The target is a suppressor of fused domain protein from the bacterial family Micrococcaceae. Its binding site combines the edge of a strand, neighbouring helices and a proline-containing loop.

Target sequence: MTREATPAHLLSRWGEPARRATFEGQDLSIEILKWDAEATGEGVDIYVTVGSGIGNLKNENTAKHRTEFLLGLHPAQDAVVGSLASLGIYELKVGATIKSGDTVPSDGPLWPGTEMMAFLILEQEEVIPKSQLSDGSHVHFLQAIPLHESELIFKRSYGVEALMGWWEDNMVPFWDPNRGPAVPDL

The starting design is an 87-residue minibinder: MRRFSDRDFEFFLELFFFFLLLFFRNPEFRREPNEPLRVVFDGYVSRYERDGDRVRARLYDPDGRLLFERDYDLEDVLTGDRDELRR

Predicted starting complex, target first:
């Protein structure tokens, strides 16, 4: 089964994942693979979607270009696999493409005990470069970053560049699952 | 075979309740209202079945042993918190 094996482009990059979660409904299937920080060499544990919204029900053209998500956290927060799976099926359910700079809110916390409730989506090529799969399709990976509600509101009001600039200027540890909100007082 | 530990049980039980809330409060996981949902995480299996306004939730260990089972009113799943559902 292809969804039970580690995709070759990820296997060649980081070896076998440390953990794996599979979310299944009647015609829904998505997997979240996790690598420890040591395996990634990125200083964070990384969670990656496999099979985001591109099941057998998609038409031929969507099967040629796949979008997956990656999420880096340190320390690990393995409960995020549920919210990341929800993000991964979002495009299928809403019929819209998620792009860099978008925010995707959840109806509740992204994992037990957090106040963070949304993902910020960004382009990246450095962590996982765009790849061609053995079936000829192409996959690209977008980075997902957990957000607090105040950060979501700030991004909607002032834009992603303003939020990212503030985080950069204040050395916000966006990979930390235990971080507090980081926005200018407004 | 792996030994079941108190820390493993508490982790997967906490996830079990979190996934229960996630699935029923986020319609993107279901195409049909009564579609059964299943999560396999490191061999632990969470299953959620809905029949009308009733929800059955079951957690299994990697050996297929039933660890936890509850029946809920759907309204309690939609409005309750994890502590209430865990009770």
């Amino acid at each position: 089964m292809t969804r039970e094996a580690t995709p070759a482009h990820l296997l060649s990059r980081w070896g076998e994942p440390a953990r794996r979660a599979t979310f299944e409904g009647q015609d829904l299937s998505i997997e979240i693979l996790k690598w420890d920080a040591e395996a990634t060499g990125e200083g964070v544990d990384i969670y990656v979607t496999v099979g985001s919204g591109i099941g057998n029900l998609k038409n031929e053209n969507t099967a040629k270009h796949r979008t997956e998500f990656l999420l880096g956290l340190h320390p690990a927060q393995d409960a995020v696999v549920g919210s990341l799976a929800s993000l991964g099926i979002y495009e299928l359910k809403v019929g819209a493409t998620i792009k860099s700079g978008d925010t995707v809110p959840s109806d509740g916390p992204l994992w037990p005990g957090t106040e963070m409730m949304a993902f910020l989506i960004l382009e990246q090529e450095e962590v996982i470069p765009k790849s061609q799969l053995s079936d000829g399709s192409h996959v690209h990976f977008l980075q997902a970053i957990p957000l607090h509600e105040s950060e979501l509101i700030f991004k909607r009001s002032y834009g992603v560049e303003a939020l990212m600039g503030w985080w950069e200027d204040n050395m916000v540890p966006f990979w930390d699952p235990n971080r507090g909100p980081a926005v200018p007082d407004l | 075979m792996r030994r079941f530990s108190d820390r493993d049980f508490e982790f997967f039980l906490e996830l079990f309740f979190f996934f229960l809330l996630l699935f029923f409060r986020n319609p993107e996981f279901r195409r049909e209202p009564n579609e059964p949902l299943r999560v396999v995480f490191d061999g632990y299996v969470s299953r959620y079945e809905r029949d009308g306004d009733r929800v059955r939730a079951r957690l299994y260990d990697p050996d297929g042993r039933l660890l936890f089972e509850r029946d809920y009113d759907l309204e309690d799943v939609l409005t309750g918190d994890r502590d209430e559902l865990r009770r």

The structures and binding effects described here are a computational model's presumably sensible estimates, and none has been measured. Each mutant is made from the best design so far and compared with it.

## Mutant 1: V39M

Problem: What happens when V39M puts a longer, flexible side chain on the binder's first strand?

Solution: Computed binding goes down. Methionine rests against target F23, as valine does, but binder F19 loses target V81, and binder D42 loses its backbone-to-backbone hydrogen bond with target R20. The extra length may disturb the pairing of binder and target strands.

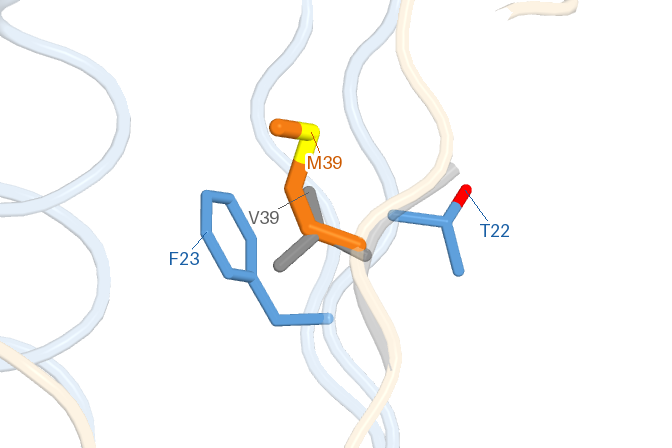
V39M is shown with target T22 and F23, with the old side chain in gray, the new one in orange and target residues in blue. Here and below, any dashes link polar atoms that lie close in one sampled model; some don't hold up in repeat predictions, and the text doesn't count them.

## Mutant 2: F41Q

Problem: On the same strand, F41Q exchanges an aromatic ring for a polar amide. How does the design fare?

Solution: Predicted binding is far weaker. Binder F41 lies against target R19, R20, A21 and V81, bridging a strand and a helix. With glutamine, the binder cannot be placed reliably, which suggests that the ring is an anchor.

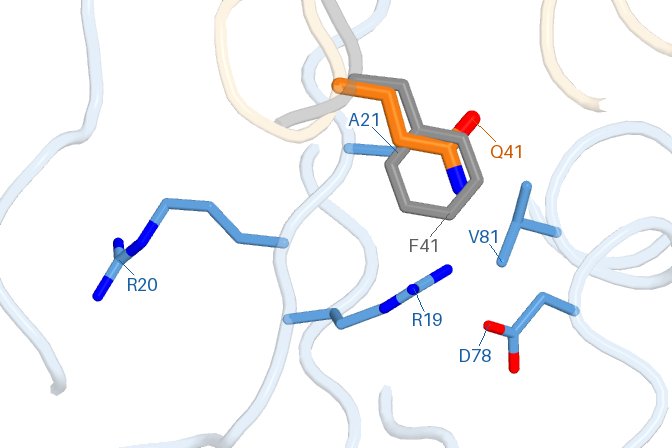
F41Q is shown with target R19, R20, A21, D78 and V81.

## Mutant 3: L15W

Problem: L15W enlarges a hydrophobic side chain in the binder's first helix. What is the effect?

Solution: The mutant is a much poorer predicted binder. Leucine touches target A79, while tryptophan also reaches D78 and V81. However, binder E14 loses target P112, and hydrogen bonds from binder E35 and D42 to the target backbone disappear. The bulky ring probably gains its contacts at the expense of the surrounding fit.

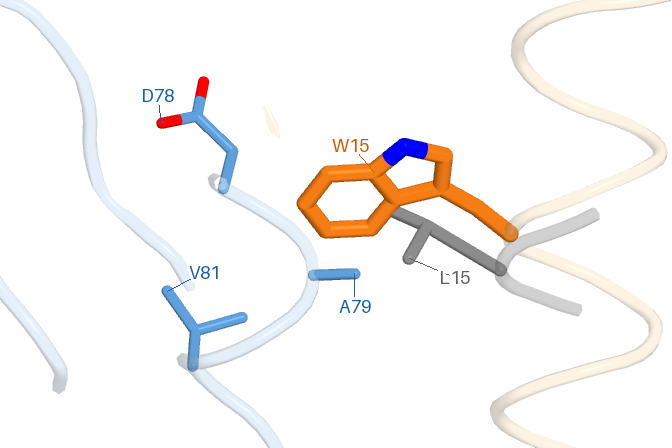
L15W appears beside target D78, A79 and V81.

## Mutant 4: L15K

Problem: What if L15K places a positive charge at that position?

Solution: Computed binding drops steeply. Lysine keeps the contact with target A79 and adds D78, but it sits near the positively charged target R19, where repulsion is likely. Together with the tryptophan result, this suggests a place for a moderately sized, uncharged side chain.

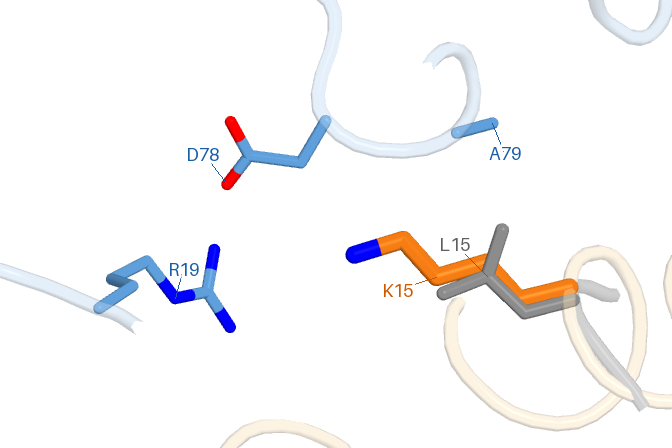
L15K appears beside target R19, D78 and A79.

## Mutant 5: E14W

Problem: E14W replaces an acid in the first helix with a large aromatic group. Which way does the prediction move?

Solution: The mutant is predicted to bind far more weakly. Glutamate touches target P112, whereas tryptophan spreads over target A79 and the loop from P109 to P112, and the binder shifts. Binder F18 gives up target P109 and W111 for G82, and binder L15 moves from target A79 to F23. Tryptophan seems to compete for a surface that F18 already covers.

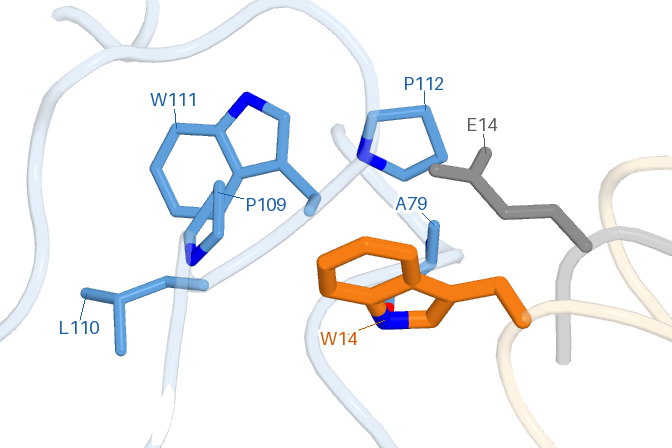
E14W is shown with target A79 and P109 to P112, with the old binder laid onto the new pose.

## Mutant 6: E28F

Problem: In the loop after the binder's first helix, what does E28F achieve by trading a charge for a ring?

Solution: Predicted binding is about the same, and the substitution is not kept. Phenylalanine retains glutamate's contacts with target I89 and K93 and adds target L28, while binder F29 loses target S86. The gains and losses may cancel.

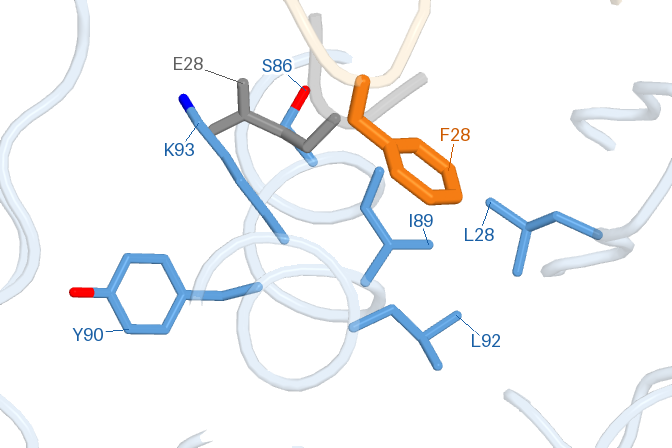
E28F is drawn among target L28, S86, I89, Y90, L92 and K93.

## Mutant 7: V39Y

Problem: How does the first strand respond when V39Y introduces a hydroxyl-bearing ring?

Solution: This mutant is far inferior by the score. Valine sits against target F23, but tyrosine yields no trustworthy arrangement of the complex to inspect. Since methionine also lowers computed binding, space here is probably limited.

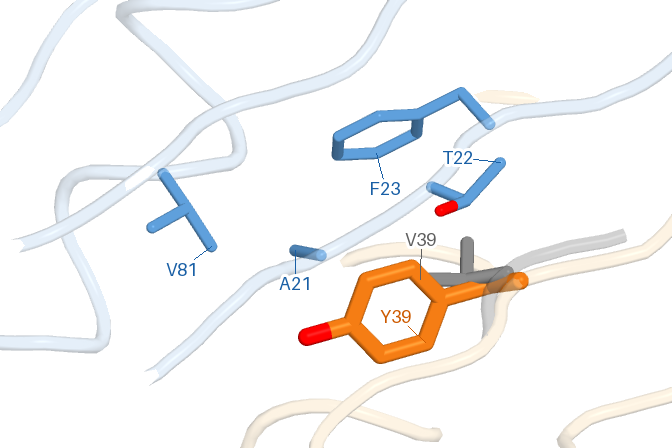
V39Y is drawn with target A21, T22, F23 and V81.

## Mutant 8: F41G

Problem: F41G removes a side chain from the first strand altogether. What follows?

Solution: Computed binding falls sharply, and the binder's position becomes uncertain. Glycine has nothing to replace the ring's contacts with target R19, R20, A21 and V81, and its flexibility may also loosen the strand.

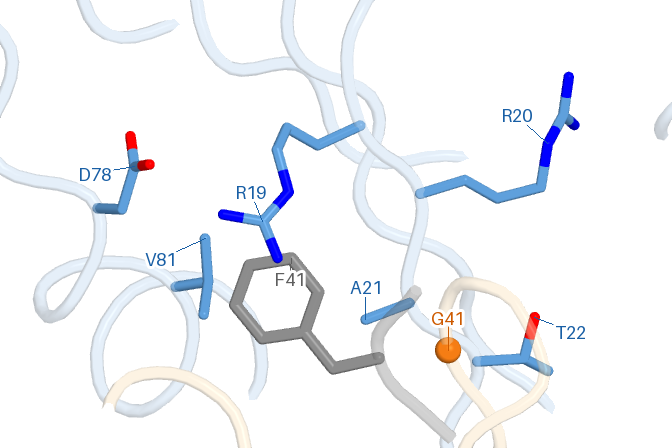
F41G is shown with target R19 to T22, D78 and V81.

## Mutant 9: F12V

Problem: What does shrinking a hydrophobic side chain in the first helix through F12V do?

Solution: Predicted binding is weaker. Binder F12 only grazes target R19, and valine makes no lasting contact with the target. Binder F41, however, loses target R19 and R20, so F12 may help indirectly by supporting that anchor.

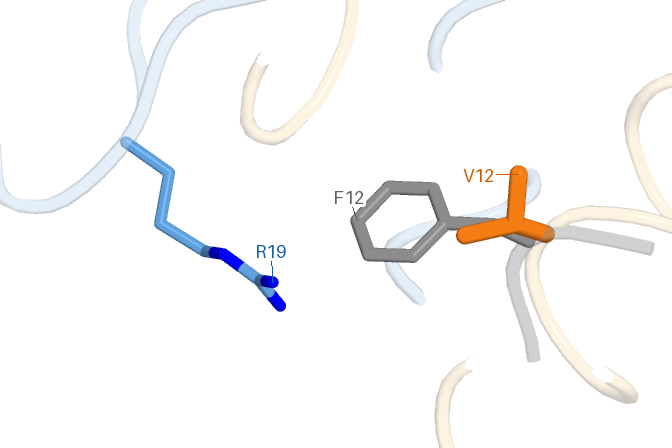
F12V appears near target R19.

## Mutant 10: F41V

Problem: F41V supplies a smaller hydrophobic residue of a kind common in strands. How does it compare?

Solution: It makes a much poorer predicted binder. Valine reaches target A21 but misses R19, R20 and V81. Considered alongside glutamine and glycine, it suggests that this position needs phenylalanine's broad surface as well as its nonpolar character.

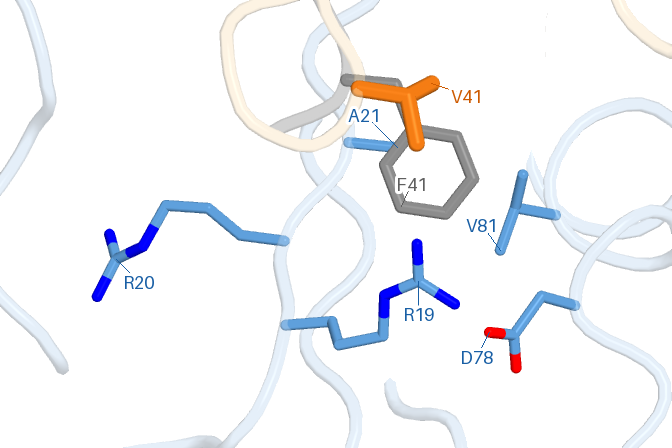
F41V appears with target R19, R20, A21, D78 and V81.

## Mutant 11: L59F

Problem: L59F adds an aromatic ring to the binder's third strand. What is the result?

Solution: Computed binding is essentially unchanged, and the starting design remains the best design so far. Neither leucine nor phenylalanine consistently touches the target. Binder F18, F19 and D42 lose some interactions, so the contacts do not readily explain the even outcome.

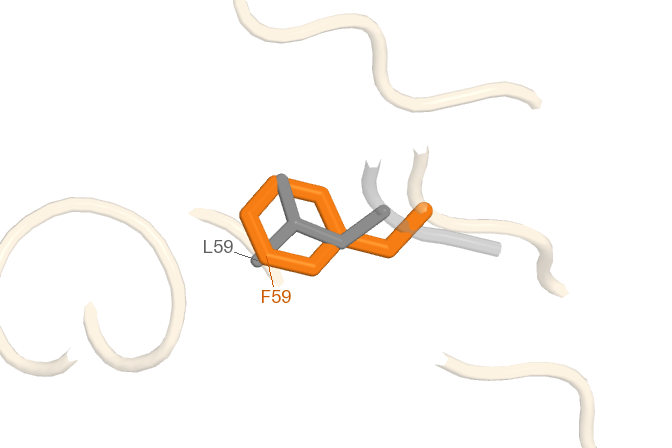
L59F is shown with no target residue close enough to draw.

## Mutant 12: E28L

Problem: Back in the loop after the first helix, what happens when E28L swaps the acid for a branched hydrocarbon?

Solution: The mutant is predicted to bind more tightly and becomes the best design so far, so E28L is carried forward. Glutamate touches target I89 and K93, whereas leucine nestles against Y90, K93 and V94. Elsewhere, binder F19 loses target V81.

The tyrosine ring, the valine and the lysine's carbon chain offer a largely nonpolar patch. Because phenylalanine brings no predicted gain here, leucine's shape probably matters along with its hydrophobicity.

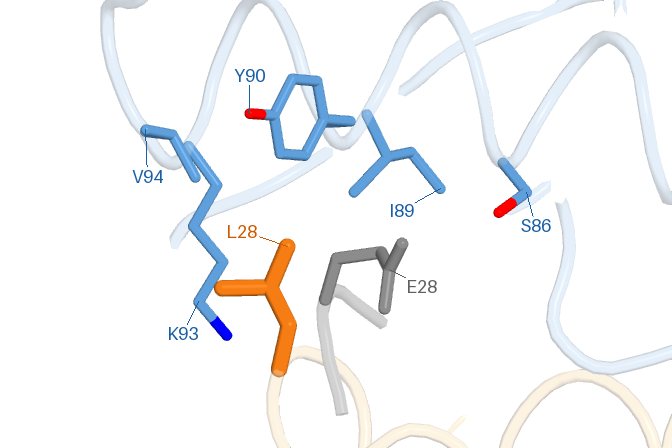
E28L is drawn among target S86, I89, Y90, K93 and V94.

## Mutant 13: F23Y

Problem: F23Y adds a hydroxyl to a ring in the binder's first helix. What difference does it make?

Solution: Computed binding goes down. Binder F23 lies against the target's own F23 and S86, while tyrosine holds no stable contact. Binder L28 also loses target V94, and gains such as a hydrogen bond from binder N26 to target S86 do not compensate. The hydroxyl may be hard to bury here.

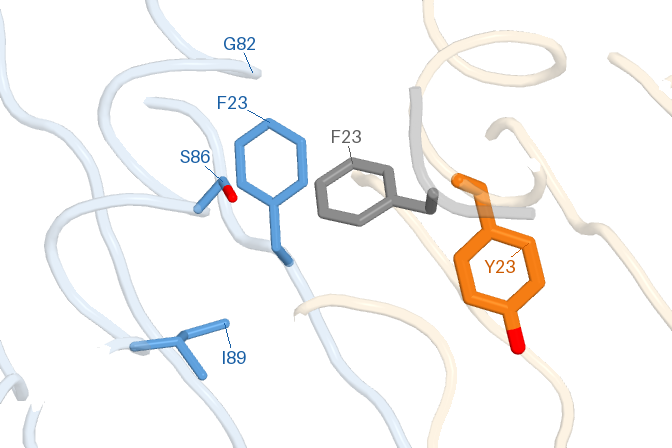
Binder substitution F23Y is shown with target F23, G82, S86 and I89.

## Mutant 14: F19E

Problem: F19E turns an aromatic residue of the first helix into an acid. How does the prediction respond?

Solution: Predicted binding holds roughly level, and the substitution is not adopted. Phenylalanine touches target F23 and G82, and glutamate keeps only F23. Binder F11 gains target A79, while binder L28 loses target V94. Glutamate's carbon stem and the new contact may make up for the missing ring.

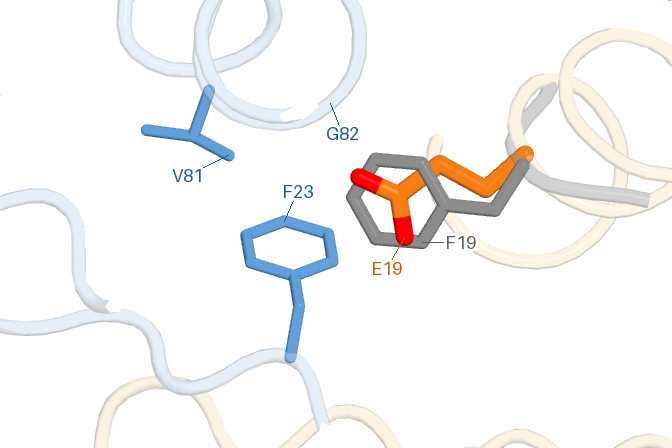
F19E appears beside target F23, V81 and G82.

## Mutant 15: E14D

Problem: What comes of E14D, which shortens a side chain in the first helix while preserving its charge?

Solution: The mutant is a poorer predicted binder. Aspartate does not maintain glutamate's contact with target P112. Among other rearrangements, binder F19 trades target G82 for V81, and binder L28 loses target V94. Given the tryptophan result, glutamate may offer enough reach without crowding. Aspartate is also generally less favorable in helices.

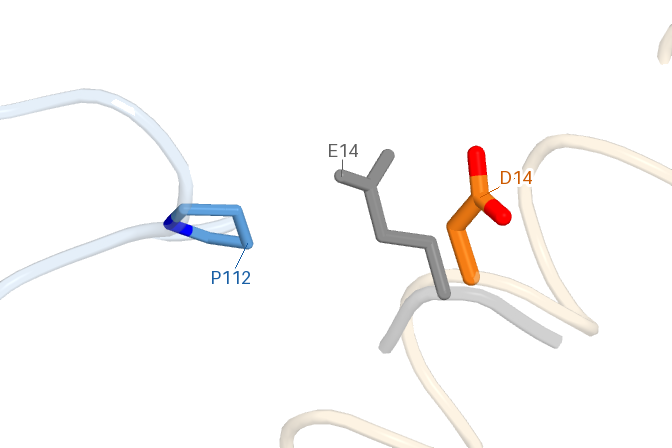
E14D appears near target P112.

## Mutant 16: P36S

Problem: Early in the binder's first strand, P36S replaces rigid proline with a small polar residue. What is the effect?

Solution: Predicted binding is stronger, and P36S joins E28L in the best design so far. Proline and serine both merely brush target E24, G25 and Q26. The gains arise elsewhere, as binder L37 meets target F23 and binder F23 reaches target I89. Releasing proline's backbone constraint may let these side chains settle onto the target.

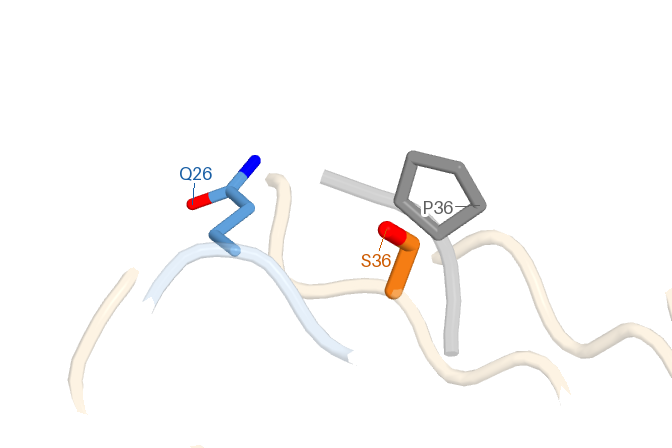
P36S is shown near target Q26.

## What this target wants

The best design overall carries E28L and P36S. It is a far better predicted binder than the starting design, and its interface is modelled with confidence.

Final sequence: MRRFSDRDFEFFLELFFFFLLLFFRNPLFRREPNESLRVVFDGYVSRYERDGDRVRARLYDPDGRLLFERDYDLEDVLTGDRDELRR

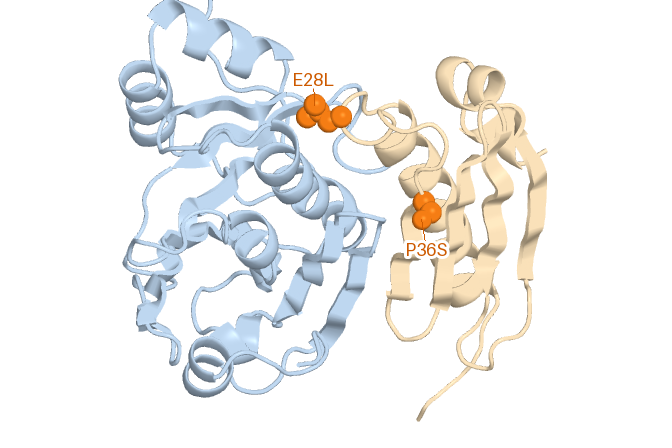
The whole final complex is shown with the target in pale blue, the binder in pale orange and the side chains from E28L and P36S as orange spheres.

The predictions favor a binder strand paired with the target's strand edge. Binder R38, V40 and D42 form backbone hydrogen bonds with target E24, T22 and R20, respectively, reinforced by salt bridges from R38 to target E24 and from D42 to target R19. Along this binder strand, they favor a broad phenylalanine at 41, a compact valine at 39 against target F23, and serine over proline at 36.

Against the target's helices, the preferred binder residues are nonpolar and closely fitted: leucine at 15 on target A79, phenylalanine at 23 on target F23, G82 and I89, and leucine at 28 on target Y90, K93 and V94. Binder F18 covers the target loop from L110 to P112, though no mutant tests it directly. Binder F12 and E14 appear worth keeping despite their marginal contact, while position 19 tolerates glutamate and position 59 tolerates phenylalanine.

The predictions argue against shrinking binder position 41, adding bulk at 14, 15 or 39, placing a positive charge at 15 near target R19, or adding a hydroxyl to the binder's ring at 23. They favor side chains that fit their own patch of the target while leaving the neighbouring anchors in place.